Scientist: Which surface does this nanobody cover on its target, an HNH domain-containing protein?

Target: MPFTETHAAKQLRKQTRREYREQNLPCWLCAQPIDYLAPPNTPNALDIDHAISTKQRPDLELDPTNFRPAHVSCNRARKDNPPHPPLGQNSRRW

Starting nanobody: QVQLQESGGGLVQAGGSLRLSCAASGNISSLYFSGWYRQAPGKEREFVAGIVGDNINYADSVKGRFTISRDNAKNTVYLQMNSLKPEDTAVYYCAAVDFLLARLYWGQGTQVTVSS

Colleague: Mainly the loop from P26 to P33, with neighbouring helix and strand residues and the terminal W94. Numbering is sequential along each chain, without an antibody scheme. All structures and binding outcomes here are computed estimates, not measurements.

Scientist: Binder V97 rests on target P26, and binder A102 on target Y20. Is V97E with A102G a predicted upgrade or downgrade?

Colleague: A large downgrade, with no reliable pose. Charge against proline or a floppier CDR3 could be responsible. The starting sequence remains the template, our best so far.

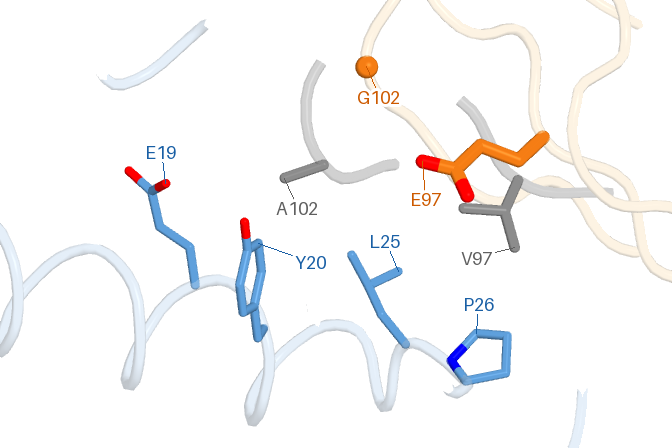
V97E and A102G overlaid on the earlier pose near target Y20 and P26, with old side chains gray, new ones orange and target residues blue. The close-ups each come from a single predicted structure, whose polar contacts are dashed; the text goes by what most predictions agree on, which may be fewer bonds.

Scientist: Binder G53 grazes target P86, and binder N55 hydrogen-bonds to target L29's backbone. Is the candidate with G53L and N55S predicted weaker or stronger?

Colleague: Weaker. The leucine meets target W28, but the pose moves and serine loses the bond, perhaps being too short.

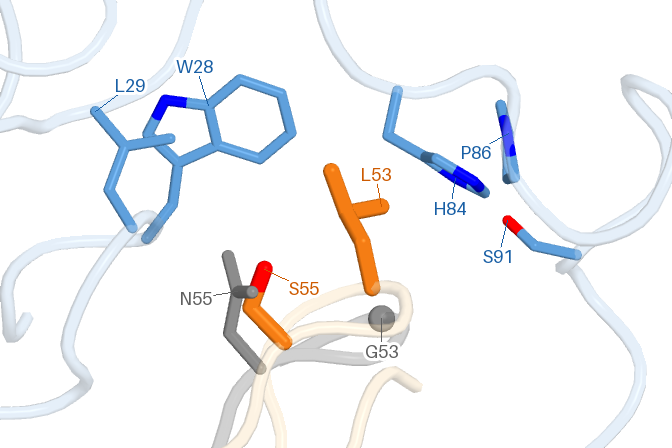
G53L and N55S near target W28, L29 and P86.

Scientist: Binder F33 lies against target P26 and A31. How does F33V affect modelled binding?

Colleague: Positively, so it enters the template. Valine keeps only target A31, and binder L104 stops packing against target Q23. A smaller side chain may let the loop seat more comfortably.

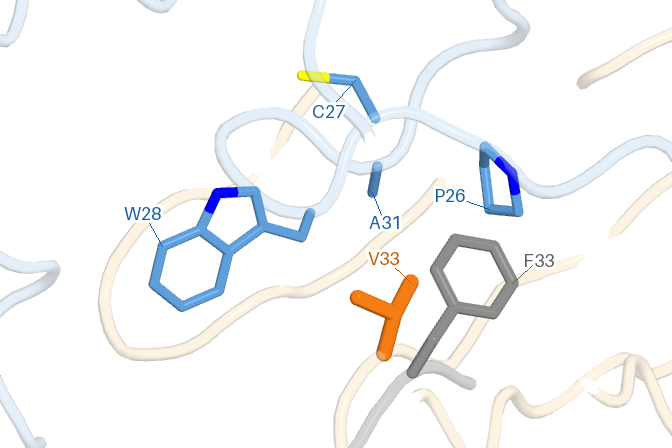
F33V near target P26 and A31.

Scientist: Binder S29 brushes target R93. Does S29E reduce the predicted hold?

Colleague: No, it's about the same, so the template stays. Glutamate merely skims target R92, forming no steady salt bridge.

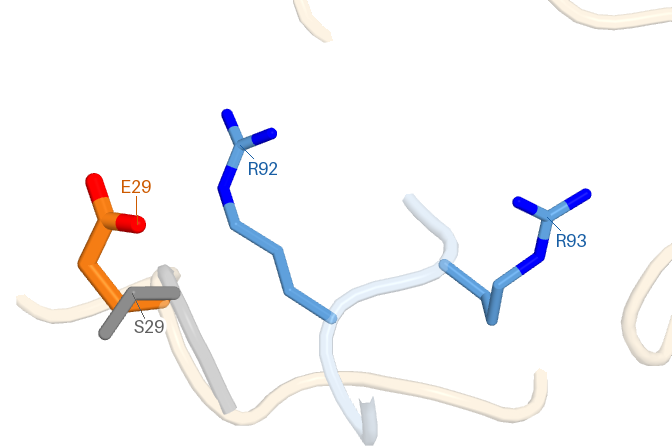
S29E near target R92 and R93.

Scientist: Binder N57 hydrogen-bonds to target Q32 and the backbone of target C30. How does computed binding shift with N57R?

Colleague: Downward. Arginine leans on C30 but loses both bonds, and binder N55 loses its own. Asparagine's short amide probably suits this spacing.

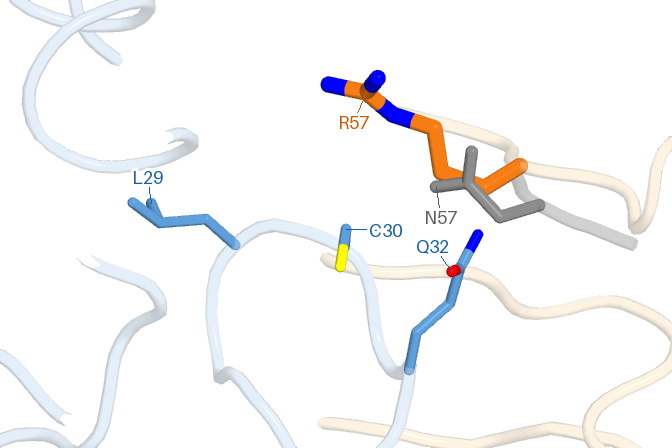
N57R near target L29, C30 and Q32.

Scientist: Binder L31 nestles against target W94. Is L31I a predicted upgrade or downgrade?

Colleague: A downgrade. Both isoleucine and binder S34 lose W94. Isoleucine is similarly hydrophobic, so its branching nearer the backbone is the likely problem.

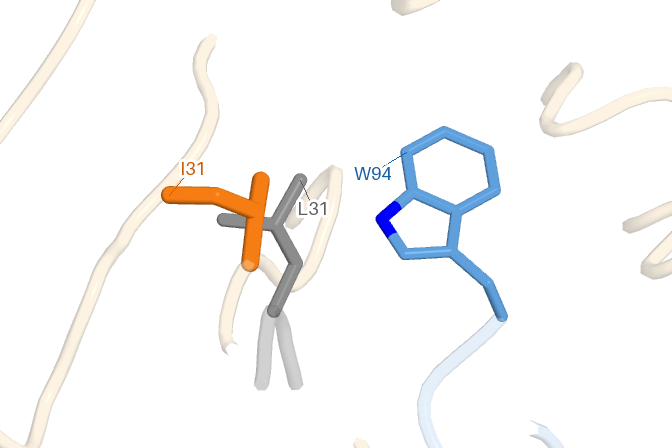
L31I near target W94.

Scientist: With binder L31 on target W94, and binder N57 bonded to target C30 and Q32, is L31Q plus N57D predicted weaker or stronger?

Colleague: Weaker. The pose moves, and binder Y37 gains a bond to target A31's backbone, but packing around W94 unravels. Aspartate keeps only Q32, presumably because it cannot donate a hydrogen bond to C30. Either mutation could be responsible.

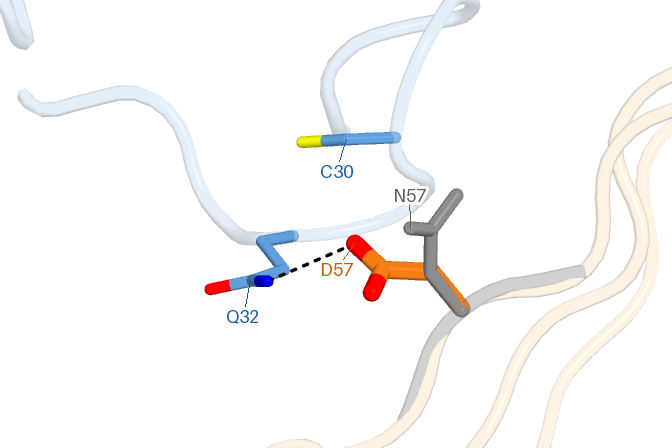
N57D near target C30 and Q32, with the old binder overlaid on the new pose.

Scientist: Binder Y32 sits on target W28, while binder A96 just reaches target W94. How do Y32L and A96W affect modelled binding?

Colleague: They don't, really, and neither is kept. Neither new residue makes steady contact, and binder A24, L31 and S34 lose W94. The contacts don't explain why that is tolerated.

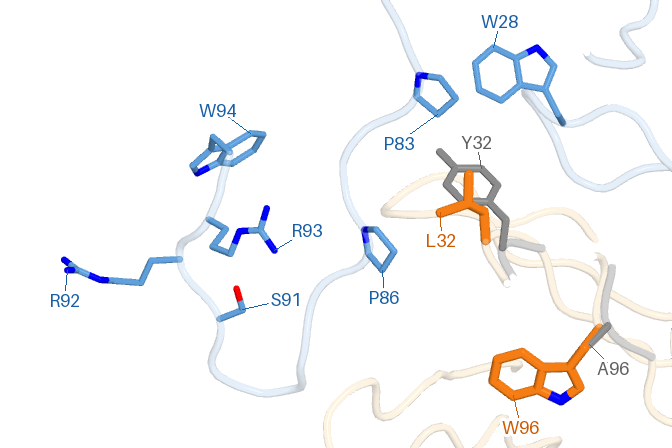
Y32L and A96W near target W28 and W94.

Scientist: Back to binder S29, at the edge of target R93. Does S29K reduce the predicted hold?

Colleague: Yes, greatly. Lysine finds no stable partner, and binder L31 loses target W94, despite some new packing elsewhere. Repulsion from target R92 and R93 is a plausible cause.

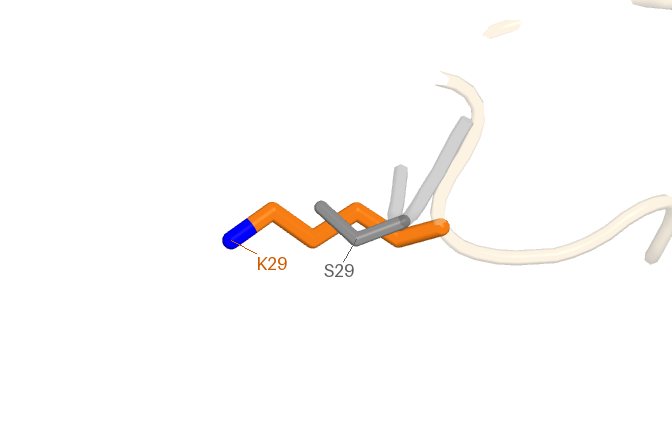
S29K with the old binder overlaid on the new pose, and no target residue close enough to draw.

Scientist: Binder S29 grazes target R93, and binder R103 grazes target Q23 and L25. How does computed binding shift with S29D and R103K?

Colleague: Upward, and both join the template. Binder D29 bonds to R93 through a backbone hydrogen bond, K103 remains peripheral, and binder V97 gains target L25. A short acid may suit the arginine-bearing tail, though neither mutation can take sole credit.

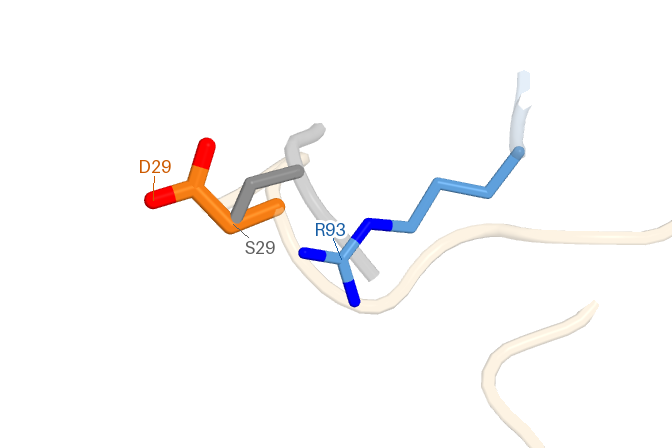
S29D near target R93.

Scientist: Binder G53 now has no steady partner. Is G53D a predicted upgrade or downgrade?

Colleague: Neither; a sideways move, which isn't kept. Aspartate brushes target S91, while binder R70 loses a bond to target W94's backbone.

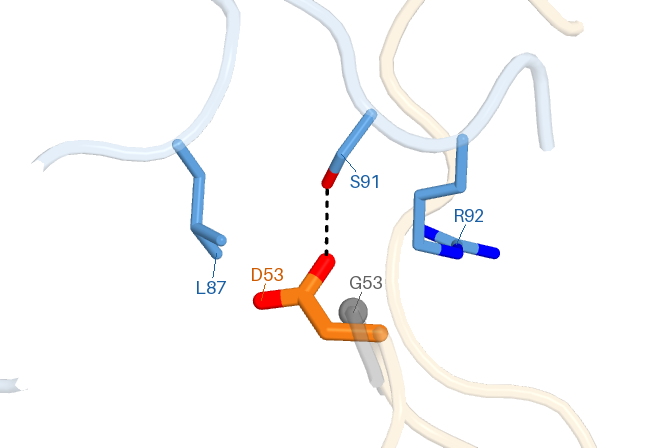
G53D near target S91 and R92.

Scientist: Binder D54 makes no lasting contact, while binder N57 bonds to target C30 and Q32. Is D54S with N57D predicted weaker or stronger?

Colleague: Much weaker. Serine finds no partner, aspartate again loses C30, and binder L4, L31 and R70 give up contacts with target W94. That casts suspicion on N57D, although it never appears alone.

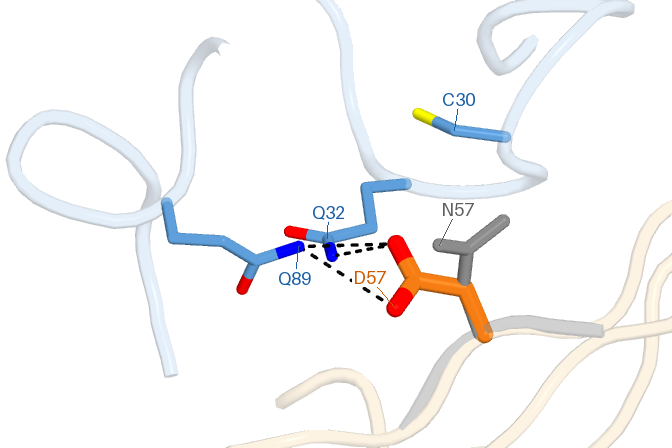
N57D near target C30 and Q32, with the old binder overlaid on the new pose.

Scientist: Binder S30 has no regular contact with the target. How does S30N affect modelled binding?

Colleague: Hardly at all, so the template stands. Asparagine hydrogen-bonds to target R93, but binder L31 loses its backbone bond with target W94. The two may cancel.

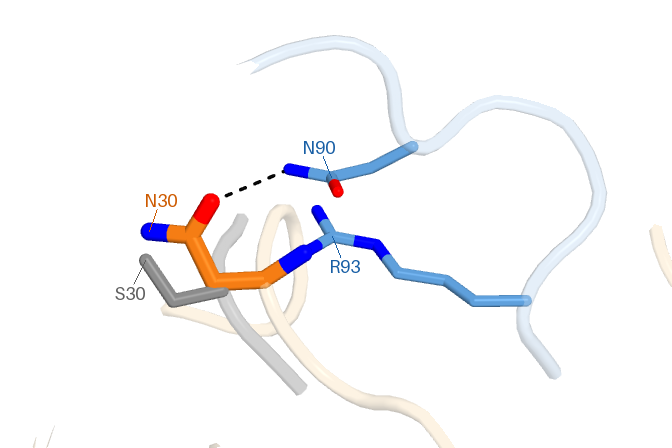
S30N near target N90 and R93.

Scientist: Binder G53 lacks a partner, and binder N55 bonds to target L29's backbone. Does G53D with N55R reduce the predicted hold?

Colleague: No, it's essentially unchanged, and we keep the template. Arginine preserves the bond, and aspartate forms a salt bridge with target R92. Exposed salt bridges often add little, since both charges give up water to pair.

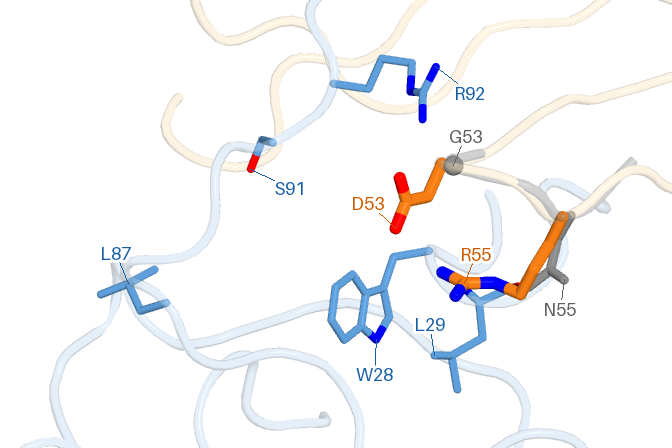
G53D and N55R near target L29 and R92.

Scientist: Binder L31 packs and shares a backbone bond with target W94, while binder V52 touches target L29 and C30. How does computed binding shift with L31R and V52Y?

Colleague: Sharply downward. The pose changes, leaving arginine skimming target R68 and tyrosine on target W28. New bonds form with the target loop, but binder L4 and A24 also lose W94. Charge at one site or bulk at the other may unseat the binder.

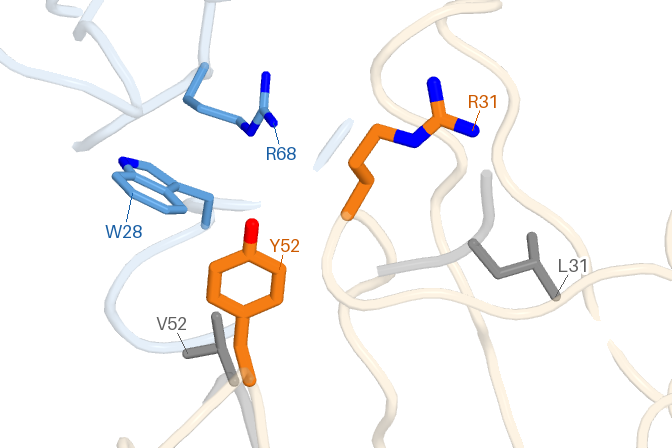
L31R and V52Y near target W28 and R68, with the old binder overlaid on the new pose.

Scientist: Binder G53 has no steady contact, and binder V97 covers target L25 and P26. Is G53E with V97A a predicted upgrade or downgrade?

Colleague: An upgrade, and both are kept. Glutamate just reaches target R92, and alanine retains only P26. Favorable charge or reduced crowding might help, but the contacts don't settle it.

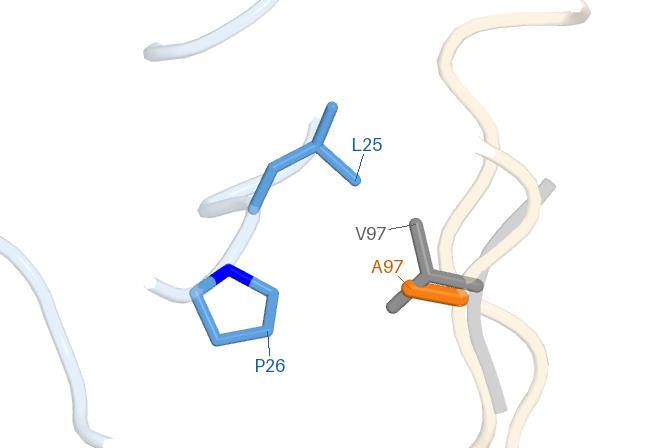
V97A near target L25 and P26.

Scientist: Which design is best overall?

Colleague: That one, carrying S29D, F33V, G53E, V97A and R103K. It has a confidently modelled interface and is predicted to bind far better than the start.

Final nanobody: QVQLQESGGGLVQAGGSLRLSCAASGNIDSLYVSGWYRQAPGKEREFVAGIVEDNINYADSVKGRFTISRDNAKNTVYLQMNSLKPEDTAVYYCAAADFLLAKLYWGQGTQVTVSS

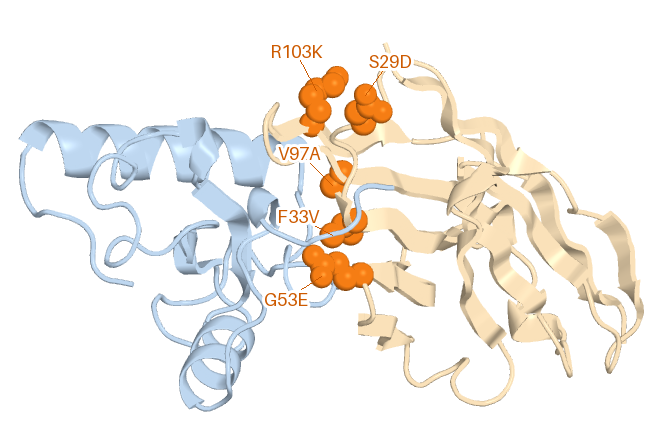
The final complex, with target pale blue, binder pale orange and mutated side chains as orange spheres.

Scientist: So what does this target want from a binder?

Colleague: The predictions favor a largely nonpolar seat for target W94, with leucine at binder position 31, supported by binder L4, A24, V77 and A96. Along the target loop, they favor small hydrophobic residues at binder positions 33, 52 and 97, asparagine at 57 to bond with target C30's backbone, and a donor at 55 for target L29's. Binder F47 covers target Q32 and P33, and binder F99 spans target L25, W28, R68 and P69, though neither is varied here.

Acids at binder positions 29 and 53 suit the target's arginine-bearing tail, but improve predicted binding only in candidates with a second mutation. The predictions argue against lysine at binder position 29, isoleucine at 31 and arginine at 57. Less certainly, since these come in pairs, they disfavor polar residues at 31, tyrosine at 52, and acids at 57 or 97.